The site on this Legionella sensory histidine kinase/response regulator poses a problem of mixed chemistry. Its helices present methionine, aliphatic and aromatic side chains among polar groups and charges of both signs, and a binder has to cover the greasy surface without leaving buried polar atoms unpaired.

Target sequence: MENNQGKRSSDALENKPDLLNLANFPLLNEQAGLNTANSKSVLAEMLTIMVNDSLPNDLARMKEAHDLNDWESTQNIAHKIKGGAVYLGTVRLKMACQHLEHYWKSGHSELLEPLYQQVITVINDSLEAMNDWLEKHG

Starting binder, an 81-residue miniprotein: EEEEEEEEDEEVREVIRRLFKKFFKLIESSDGGKSPKDKKVLRIITDMLFSYGDDDDEEIFSEEIEEIEERLDELEEEFSQ

Here is the predicted structure of the unmutated complex.
Amino acid sequence: MENNQGKRSSDALENKPDLLNLANFPLLNEQAGLNTANSKSVLAEMLTIMVNDSLPNDLARMKEAHDLNDWESTQNIAHKIKGGAVYLGTVRLKMACQHLEHYWKSGHSELLEPLYQQVITVINDSLEAMNDWLEKHG
Amino acid sequence: EEEEEEEEDEEVREVIRRLFKKFFKLIESSDGGKSPKDKKVLRIITDMLFSYGDDDDEEIFSEEIEEIEERLDELEEEFSQ
Repeated sequence: MENNQGKRSSDALENKPDLLNLANFPLLNEQAGLNTANSKSVLAEMLTIMVNDSLPNDLARMKEAHDLNDWESTQNIAHKIKGGAVYLGTVRLKMACQHLEHYWKSGHSELLEPLYQQVITVINDSLEAMNDWLEKHG
Repeated sequence: EEEEEEEEDEEVREVIRRLFKKFFKLIESSDGGKSPKDKKVLRIITDMLFSYGDDDDEEIFSEEIEEIEERLDELEEEFSQ
């Protein structure tokens, strides 16, 4: 598990600045969600489940694992959230979860906390974007 | 980017998307998705899409795909009424 990378300089940390910059990814790509749902009516129902049930529950579980310093569980929950995000078109959420998961699997630890905080922020932003979409179509 | 982990996730995503499209066609054939039964089935499929990441990847992929296929077969029989 522990790789002897031999890099302890700030250069190693700067090699990963893209992991913490998700501004180029939209919060909600409607067309990607429609590719899954095939209609706005079905997409609205799926987004409602995500907003009212699935994502709030996963957020709570992720915070509990994080409070216990259980990074394996934290990233497992991120992997689960990524699965739903791919189908619904919450692209920034997908990328935030993927970055945390892949970073943990690489065996490095320096960026776990900022990546986790990014996931938390993007979850809340994604909930807002999905609610805005639902208000438009509700 | 061509990472093997991304390619495996994409392959599973395509299988699930294909199964979901099969279900959507069944709803169209059954006169269009307005009944409580159609909404219940949609909730089942959505819960399946959202749940597959909770377990180890190997167990999730094989068991979940079989479960999805069985539930679609059951729904197809119900819709043929």

Every structure and binding outcome here is computed, and nothing has been measured. Each variant is built on the working design, the best so far, and judged against it.

## Variant 1: R13K+L42F+D54N

The binder's Arg13 lies against target Val86 and Tyr87, hydrogen-bonding to the latter through backbone. Its Leu42 meets target Val42 and Glu45, and its Asp54 meets target Lys80. The substitutions yield a binder predicted to grip less firmly, so the starting design stays. No reliable pose emerges, and the loss cannot be assigned among the three sites.

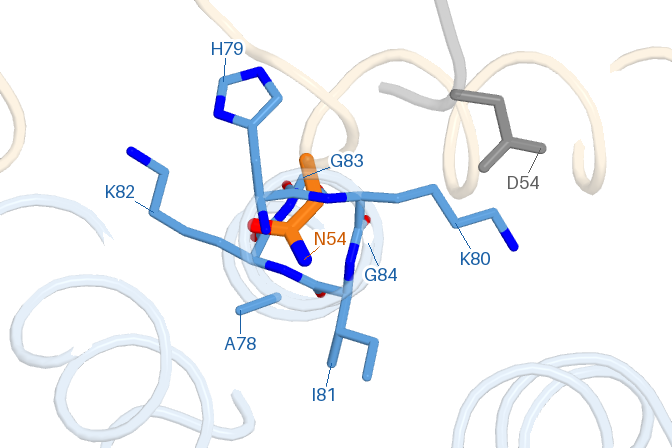
D54N, overlaid on the earlier pose, near target His79, Lys80 and Gly83, with the old side chain gray, the new one orange and target residues blue. In every panel, a dashed line is a polar contact in that particular model; the text follows the consensus of the predictions, so the two can differ.

## Variant 2: L42A+R43Y+F50L

On the binder's second helix, Leu42 touches target Val42 and Glu45, Arg43 touches Ile49 and pairs with Asp53, and Phe50 rests among Met50, Ser54, Gly84 and Leu88. Predicted binding decreases, and the variant is dropped. Its pose is uncertain, but shrinking two hydrophobic side chains while removing a salt bridge plausibly undermines this helix's hold.

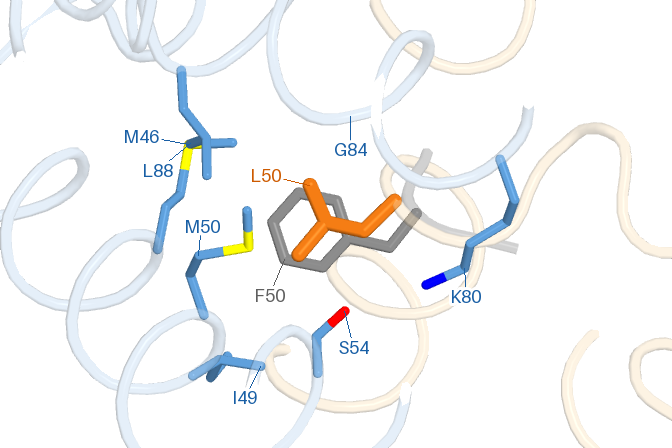
F50L among target Met50, Ser54, Gly84 and Leu88.

## Variant 3: D9E

Asp9, on the binder's first helix, only grazes target His79. The modelled effect on binding is positive, and D9E is carried forward. Glu9 has no stable partner in this model. Elsewhere, binder Arg17, Glu28 and Tyr52 gain hydrogen bonds to target Thr36, Asn38 and Tyr87, respectively, while binder Phe50 loses touch with Met50 and Ser54. The benefit may be indirect, perhaps because glutamate suits a helix better than aspartate.

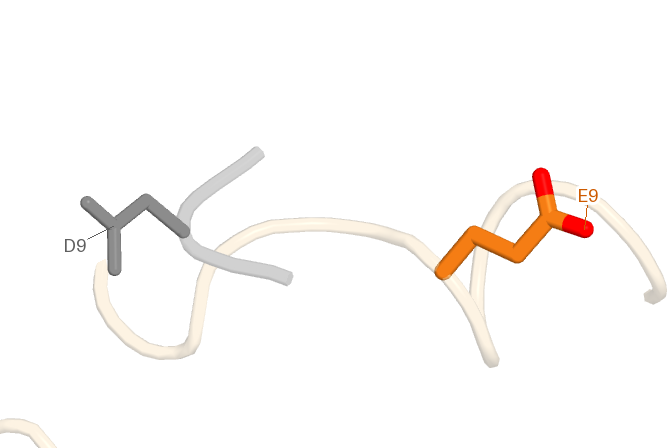
D9E, with the old binder overlaid on the new pose and no target residue near enough to draw.

## Variant 4: K21N+F24L+L49M

Binder Lys21 touches target Asn38 and hydrogen-bonds to the Asn35 backbone. Binder Phe24 covers target Thr36, Ala37, Val42 and Met46, and binder Leu49 meets Tyr87. The resulting binder is predicted to hold more firmly and becomes the working design.

The pose shifts. Asn21 lets go, Leu24 settles against target Ala37, Asn38 and Val42, and Met49 spans Met46 and Tyr87. Binder Phe20 moves onto target Thr36, Val42 and Met46, while binder Arg17 loses its contacts and Arg13 escapes the like charge of target Lys94. The repacking and reduced repulsion may both help.

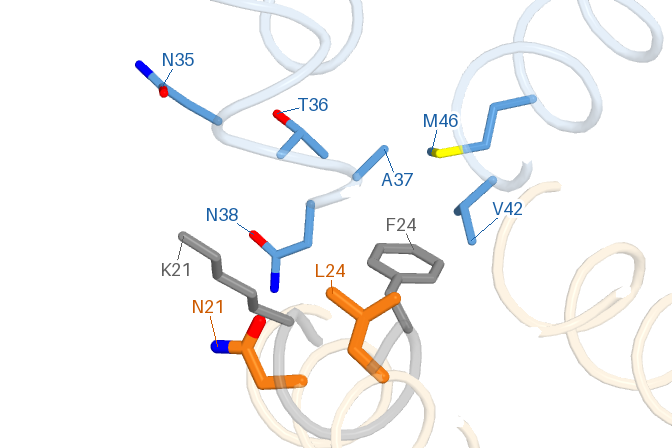
F24L and K21N near target Asn35, Ala37, Asn38 and Val42.

## Variant 5: F20I+K39A+F50M

Binder Phe20 covers target Thr36, Ala37, Val42 and Met46, and binder Lys39 pairs with Glu45. Binder Phe50 touches target Ile49, Met50, Ser54, Gly84 and Leu88. The predicted change in binding is a large decrease, so the working design stands. The model finds no dependable pose; removing two aromatic rings and a charge pair together may leave too little to anchor it.

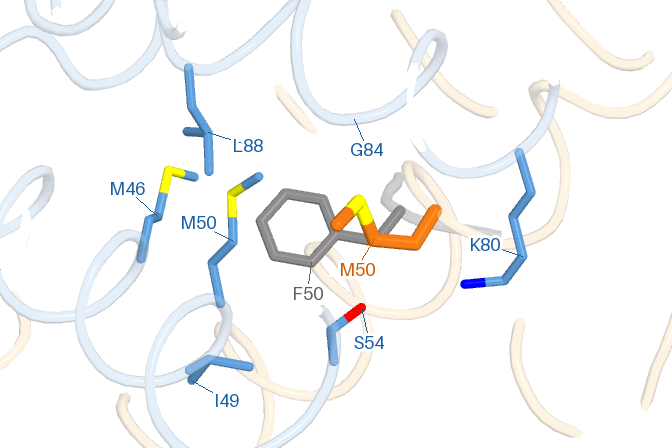
F50M beside target Ile49, Met50, Gly84 and Leu88.

## Variant 6: L24Y+K39Y+F50M

Binder Leu24 sits against target Ala37, Asn38 and Val42, while binder Lys39 pairs with Glu45 and Phe50 occupies the pocket between Met50 and Leu88. The computed effect is strongly negative, and nothing is kept. Again the pose is unresolved. F50M and the loss of Lys39 are shared with variant 5, which makes both suspects without separating them.

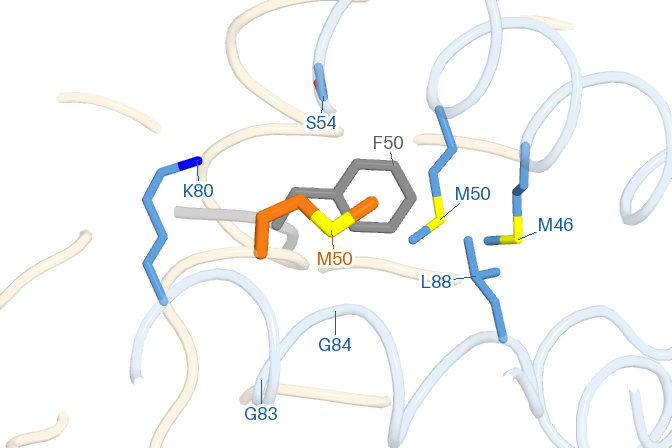
F50M near target Met50, Ser54, Gly84 and Leu88.

## Variant 7: F20Y+K34E+F50Y

Binder Phe20 and Phe50 cover the target patches around Val42 and Met50, respectively, and the binder's loop residue Lys34 has no regular partner. This binder is expected to grip less firmly and is set aside.

Tyr20 hydrogen-bonds to the backbone of target Thr36 and Ala37 but leaves Val42 and Met46. Tyr50 keeps its neighbours and bonds to the Met46 backbone, and Glu34 brushes Ser41. Binder Leu24 loses target Val42, and binder Lys39 its salt bridge. The new hydrogen bonds apparently do not repay these losses.

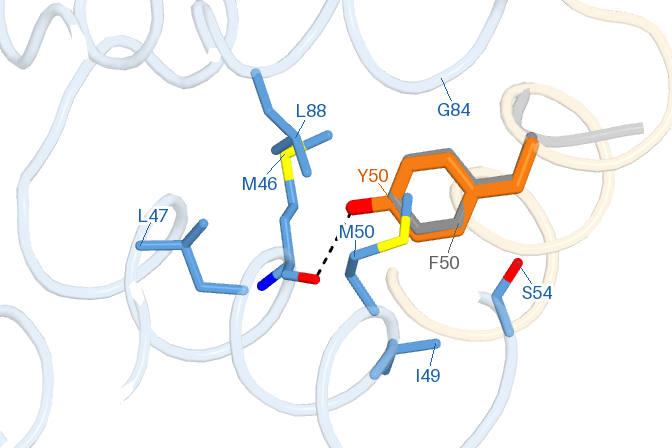
F50Y among target Met46, Ile49, Met50 and Leu88.

## Variant 8: K34L

Lys34, in the loop before the binder's second helix, makes no lasting contact with the target. Predicted binding increases, and K34L joins the working design. Leu34 lies against target Ser41 and Val42, probably extending the hydrophobic interface. The gain comes even though the salt bridge between binder Lys39 and target Glu45 disappears from this model.

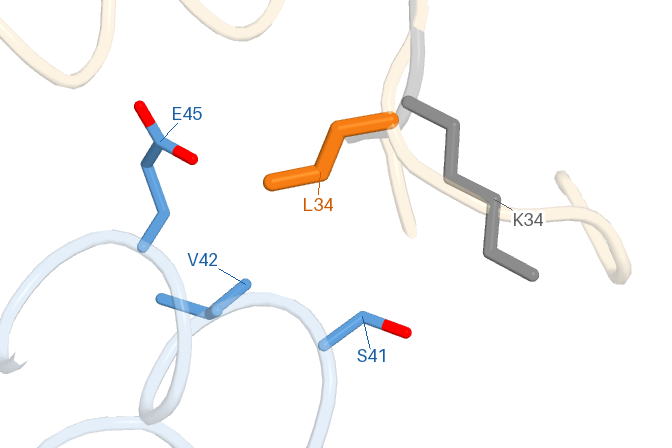
K34L beside target Ser41, Val42 and Glu45.

## Variant 9: F23R+L24F+R43L

Binder Phe23 has no target partner, Leu24 touches target Ala37, Asn38 and Val42, and Arg43 meets target Ile49 and Asp53. The modelled effect is sharply negative, leaving the working design unchanged.

In a shifted pose, Arg23 stays unengaged, Phe24 retains only Val42, and Leu43 keeps Ile49 but cannot pair with Asp53. Binder Arg13 gains contact with target Gly83 and Tyr87, while Phe50 loses Ser54. The missing salt bridge and poorer fit at position 24 are both plausible causes.

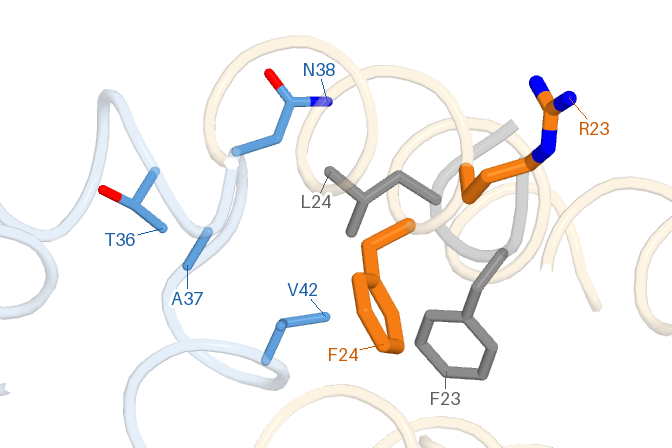
L24F and F23R near target Ala37, Asn38 and Val42.

## Variant 10: K22R+D38A+E66A

Binder Lys22, Asp38 and Glu66, each on a different helix, have no consistent target contact. The variant is predicted to grip more firmly, and all three substitutions are kept. The new side chains also stay clear of the target, though binder Asp54 gains a salt bridge to target Arg61. Lower negative charge or steadier helices might contribute, but the contacts do not show how.

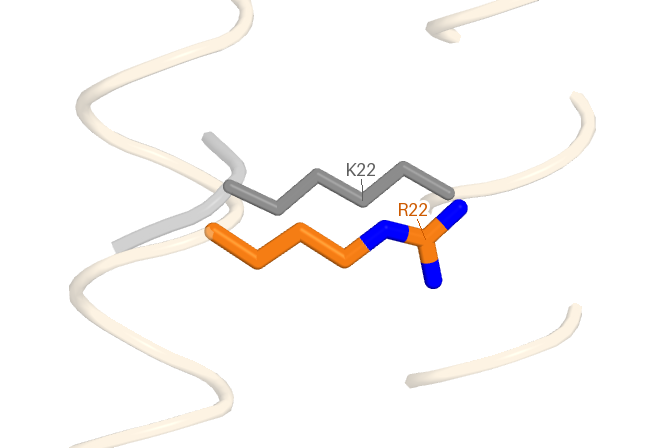
K22R, with no target residue close enough to be shown.

## Variant 11: E5D+R43Y+F50N

Binder Glu5 is unengaged, and Arg43 meets target Ile49 and Asp53. Binder Phe50 touches target Ile49, Met50, Gly84 and Leu88, with a backbone hydrogen bond to Lys80. Predicted binding falls steeply, and the variant is discarded.

Asp5 remains free, Tyr43 keeps Ile49 and trades the salt bridge for a hydrogen bond, and Asn50 only skims the pocket. Binder Glu9 and Asp54 lose their links to target His79 and Arg61. A small polar amide is probably a poor filler for this largely nonpolar space.

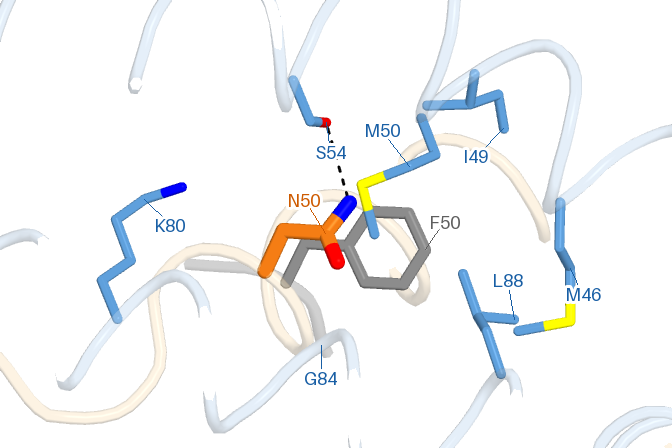
F50N among target Met50, Ser54, Lys80 and Gly84.

## Variant 12: F20K+K25E+Y52I

Binder Phe20 covers target Thr36, Ala37, Val42 and Met46, Lys25 has no partner, and Tyr52 grazes target Lys80. The computed effect is positive, and this becomes the working design.

Lys20 touches target Thr36 and hydrogen-bonds to its backbone, Glu25 is free, and Ile52 brushes Lys80 and Tyr87. An aromatic ring thus seems dispensable at position 20. Tyr20 made a similar bond in variant 7, however, so that bond alone does not explain the gain.

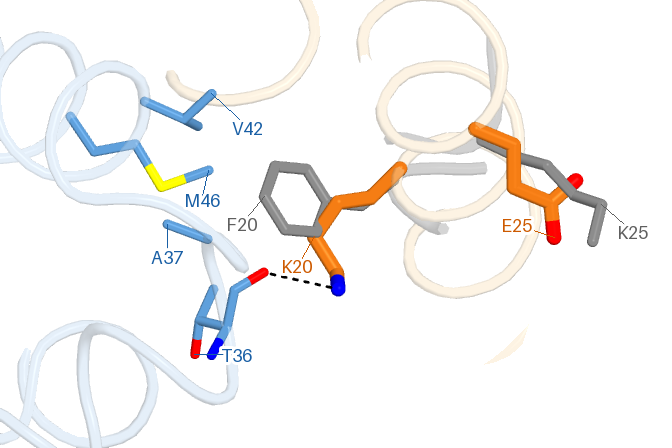
F20K and K25E near target Thr36, Ala37, Val42 and Met46.

## Variant 13: L24S+R43T+G53A

Binder Leu24 meets target Ala37, Asn38 and Val42, and Arg43 meets target Ile49 and Asp53. The binder's loop residue Gly53 skims target Asn76, His79 and Lys80. The result is predicted to hold far less firmly and is dropped.

Ser24 hardly reaches its neighbours, Thr43 keeps only Ile49, and Ala53 grazes Gly83. Binder Lys39, which had regained target Glu45, loses it. The shorter side chains likely sacrifice both packing and charge pairing.

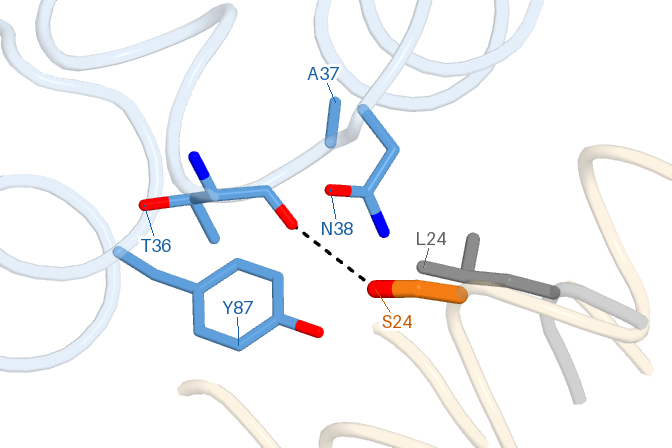
L24S, with the old binder overlaid on the new pose, near target Thr36, Ala37, Asn38 and Tyr87.

## Variant 14: E2D+L24R+L34Y

Binder Glu2 pairs with target Lys105, while binder Leu24 and Leu34 share target Val42, with Leu24 also on Ala37 and Asn38. Predicted binding decreases, so the working design stays. Asp2 loses the salt bridge, Arg24 touches only Asn38, and Tyr34 makes glancing contacts. Binder Met49 gains target Thr36, but uncovering Val42 probably costs more.

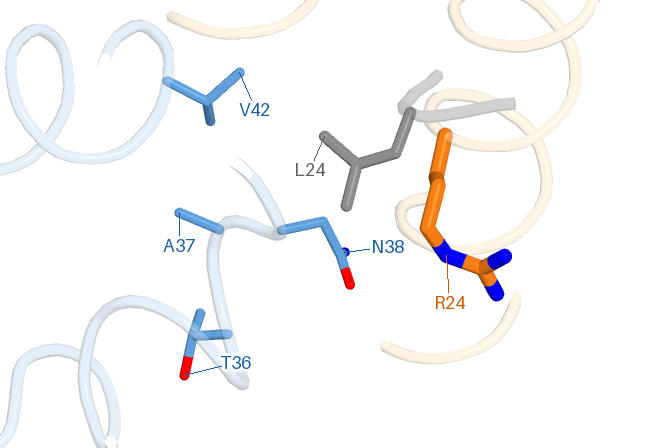
L24R near target Ala37, Asn38 and Val42.

## Variant 15: E9S+K20L+K39R

Binder Glu9 now hydrogen-bonds to target His79, Lys20 bonds to the Thr36 backbone, and Lys39 pairs with Glu45. The modelled effect is negative, and the substitutions are not kept. Ser9 loses His79, Leu20 touches Thr36 and Met46 without a hydrogen bond, and Arg39 preserves the salt bridge. The two lost hydrogen bonds are the likelier cause.

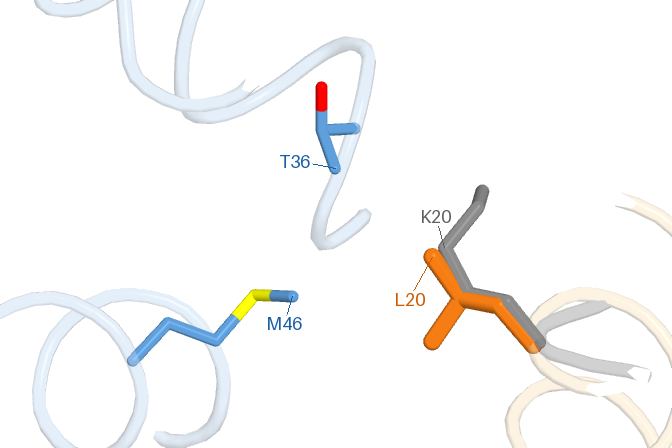
K20L beside target Thr36 and Met46.

## Variant 16: R13K+L24E+G53A

Binder Arg13 grazes target Gly83 and Tyr87, Leu24 sits on target Ala37, Asn38 and Val42, and Gly53 skims the surface around Lys80. The variant is expected to grip much less firmly and is set aside.

Lys13 disengages, Glu24 hydrogen-bonds to Asn38 but abandons Ala37 and Val42, and Ala53 remains marginal. Binder Glu9 loses target His79. A carboxylate likely suits the nonpolar patch poorly, though G53A, shared with variant 13, may also strain the loop.

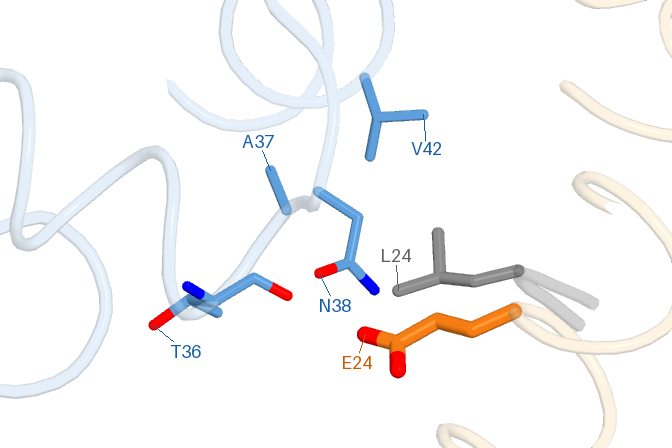
L24E near target Ala37, Asn38 and Val42.

## Variant 17: S35T+K37F+D54G

Binder Ser35 and Lys37 have no steady partners, while Asp54 touches target Lys80 and pairs with Arg61. Predicted binding increases, and all three substitutions are kept.

Thr35 and Phe37 stay off the target, and Gly54 only brushes Lys80. Binder Asp55 takes over the salt bridge to target Arg61, and Phe50 regains Ser54. Glycine may let the loop settle more comfortably, although no variant tests it alone.

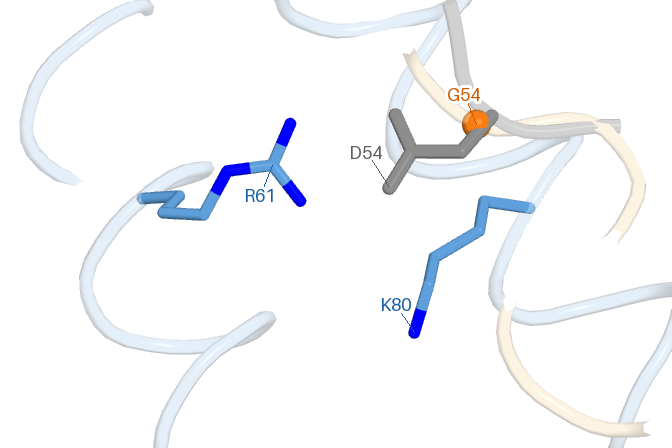
D54G beside target Arg61 and Lys80.

## What the predictions favor

Variant 17 is the best design overall, with a confidently modelled interface and far better predicted binding than the start.

Final sequence: EEEEEEEEEEEVREVIRRLKNRFLELIESSDGGLTPFAKKVLRIITDMMFSIGGDDDEEIFSEEIAEIEERLDELEEEFSQ

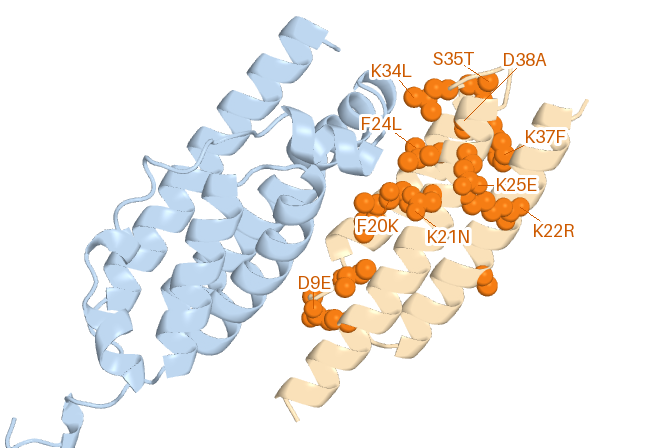
The final complex, with the target pale blue, the binder pale orange and side chains that differ from the start shown as orange spheres.

The predictions favor a hydrophobic center carried by the binder's second helix. Phe50 fills the space among target Ile49, Met50, Ser54, Gly84 and Leu88, supported by binder Leu42, Thr46 and Met49 along target Val42, Met46, Ile49 and Tyr87. Beside it, binder Leu24 and Leu34 cover target Val42 with medium-sized aliphatic side chains. Only K34L and D9E are shown to help in isolation.

At the rim, the models favor long polar side chains and complementary charges. Binder Arg43 pairs with target Asp53, Lys39 with Glu45, Glu2 with Lys105 and Asp55 with Arg61. Binder Glu9, Arg13 and Lys20 hydrogen-bond to target His79, Tyr87 and Thr36, respectively.

Every variant that replaces binder Phe50, Arg43 or Leu24 is predicted to bind less well, though always alongside other substitutions. On that evidence, avoid swapping Phe50 even for tyrosine, removing the positive charge at position 43, or putting polar, charged or aromatic side chains at position 24.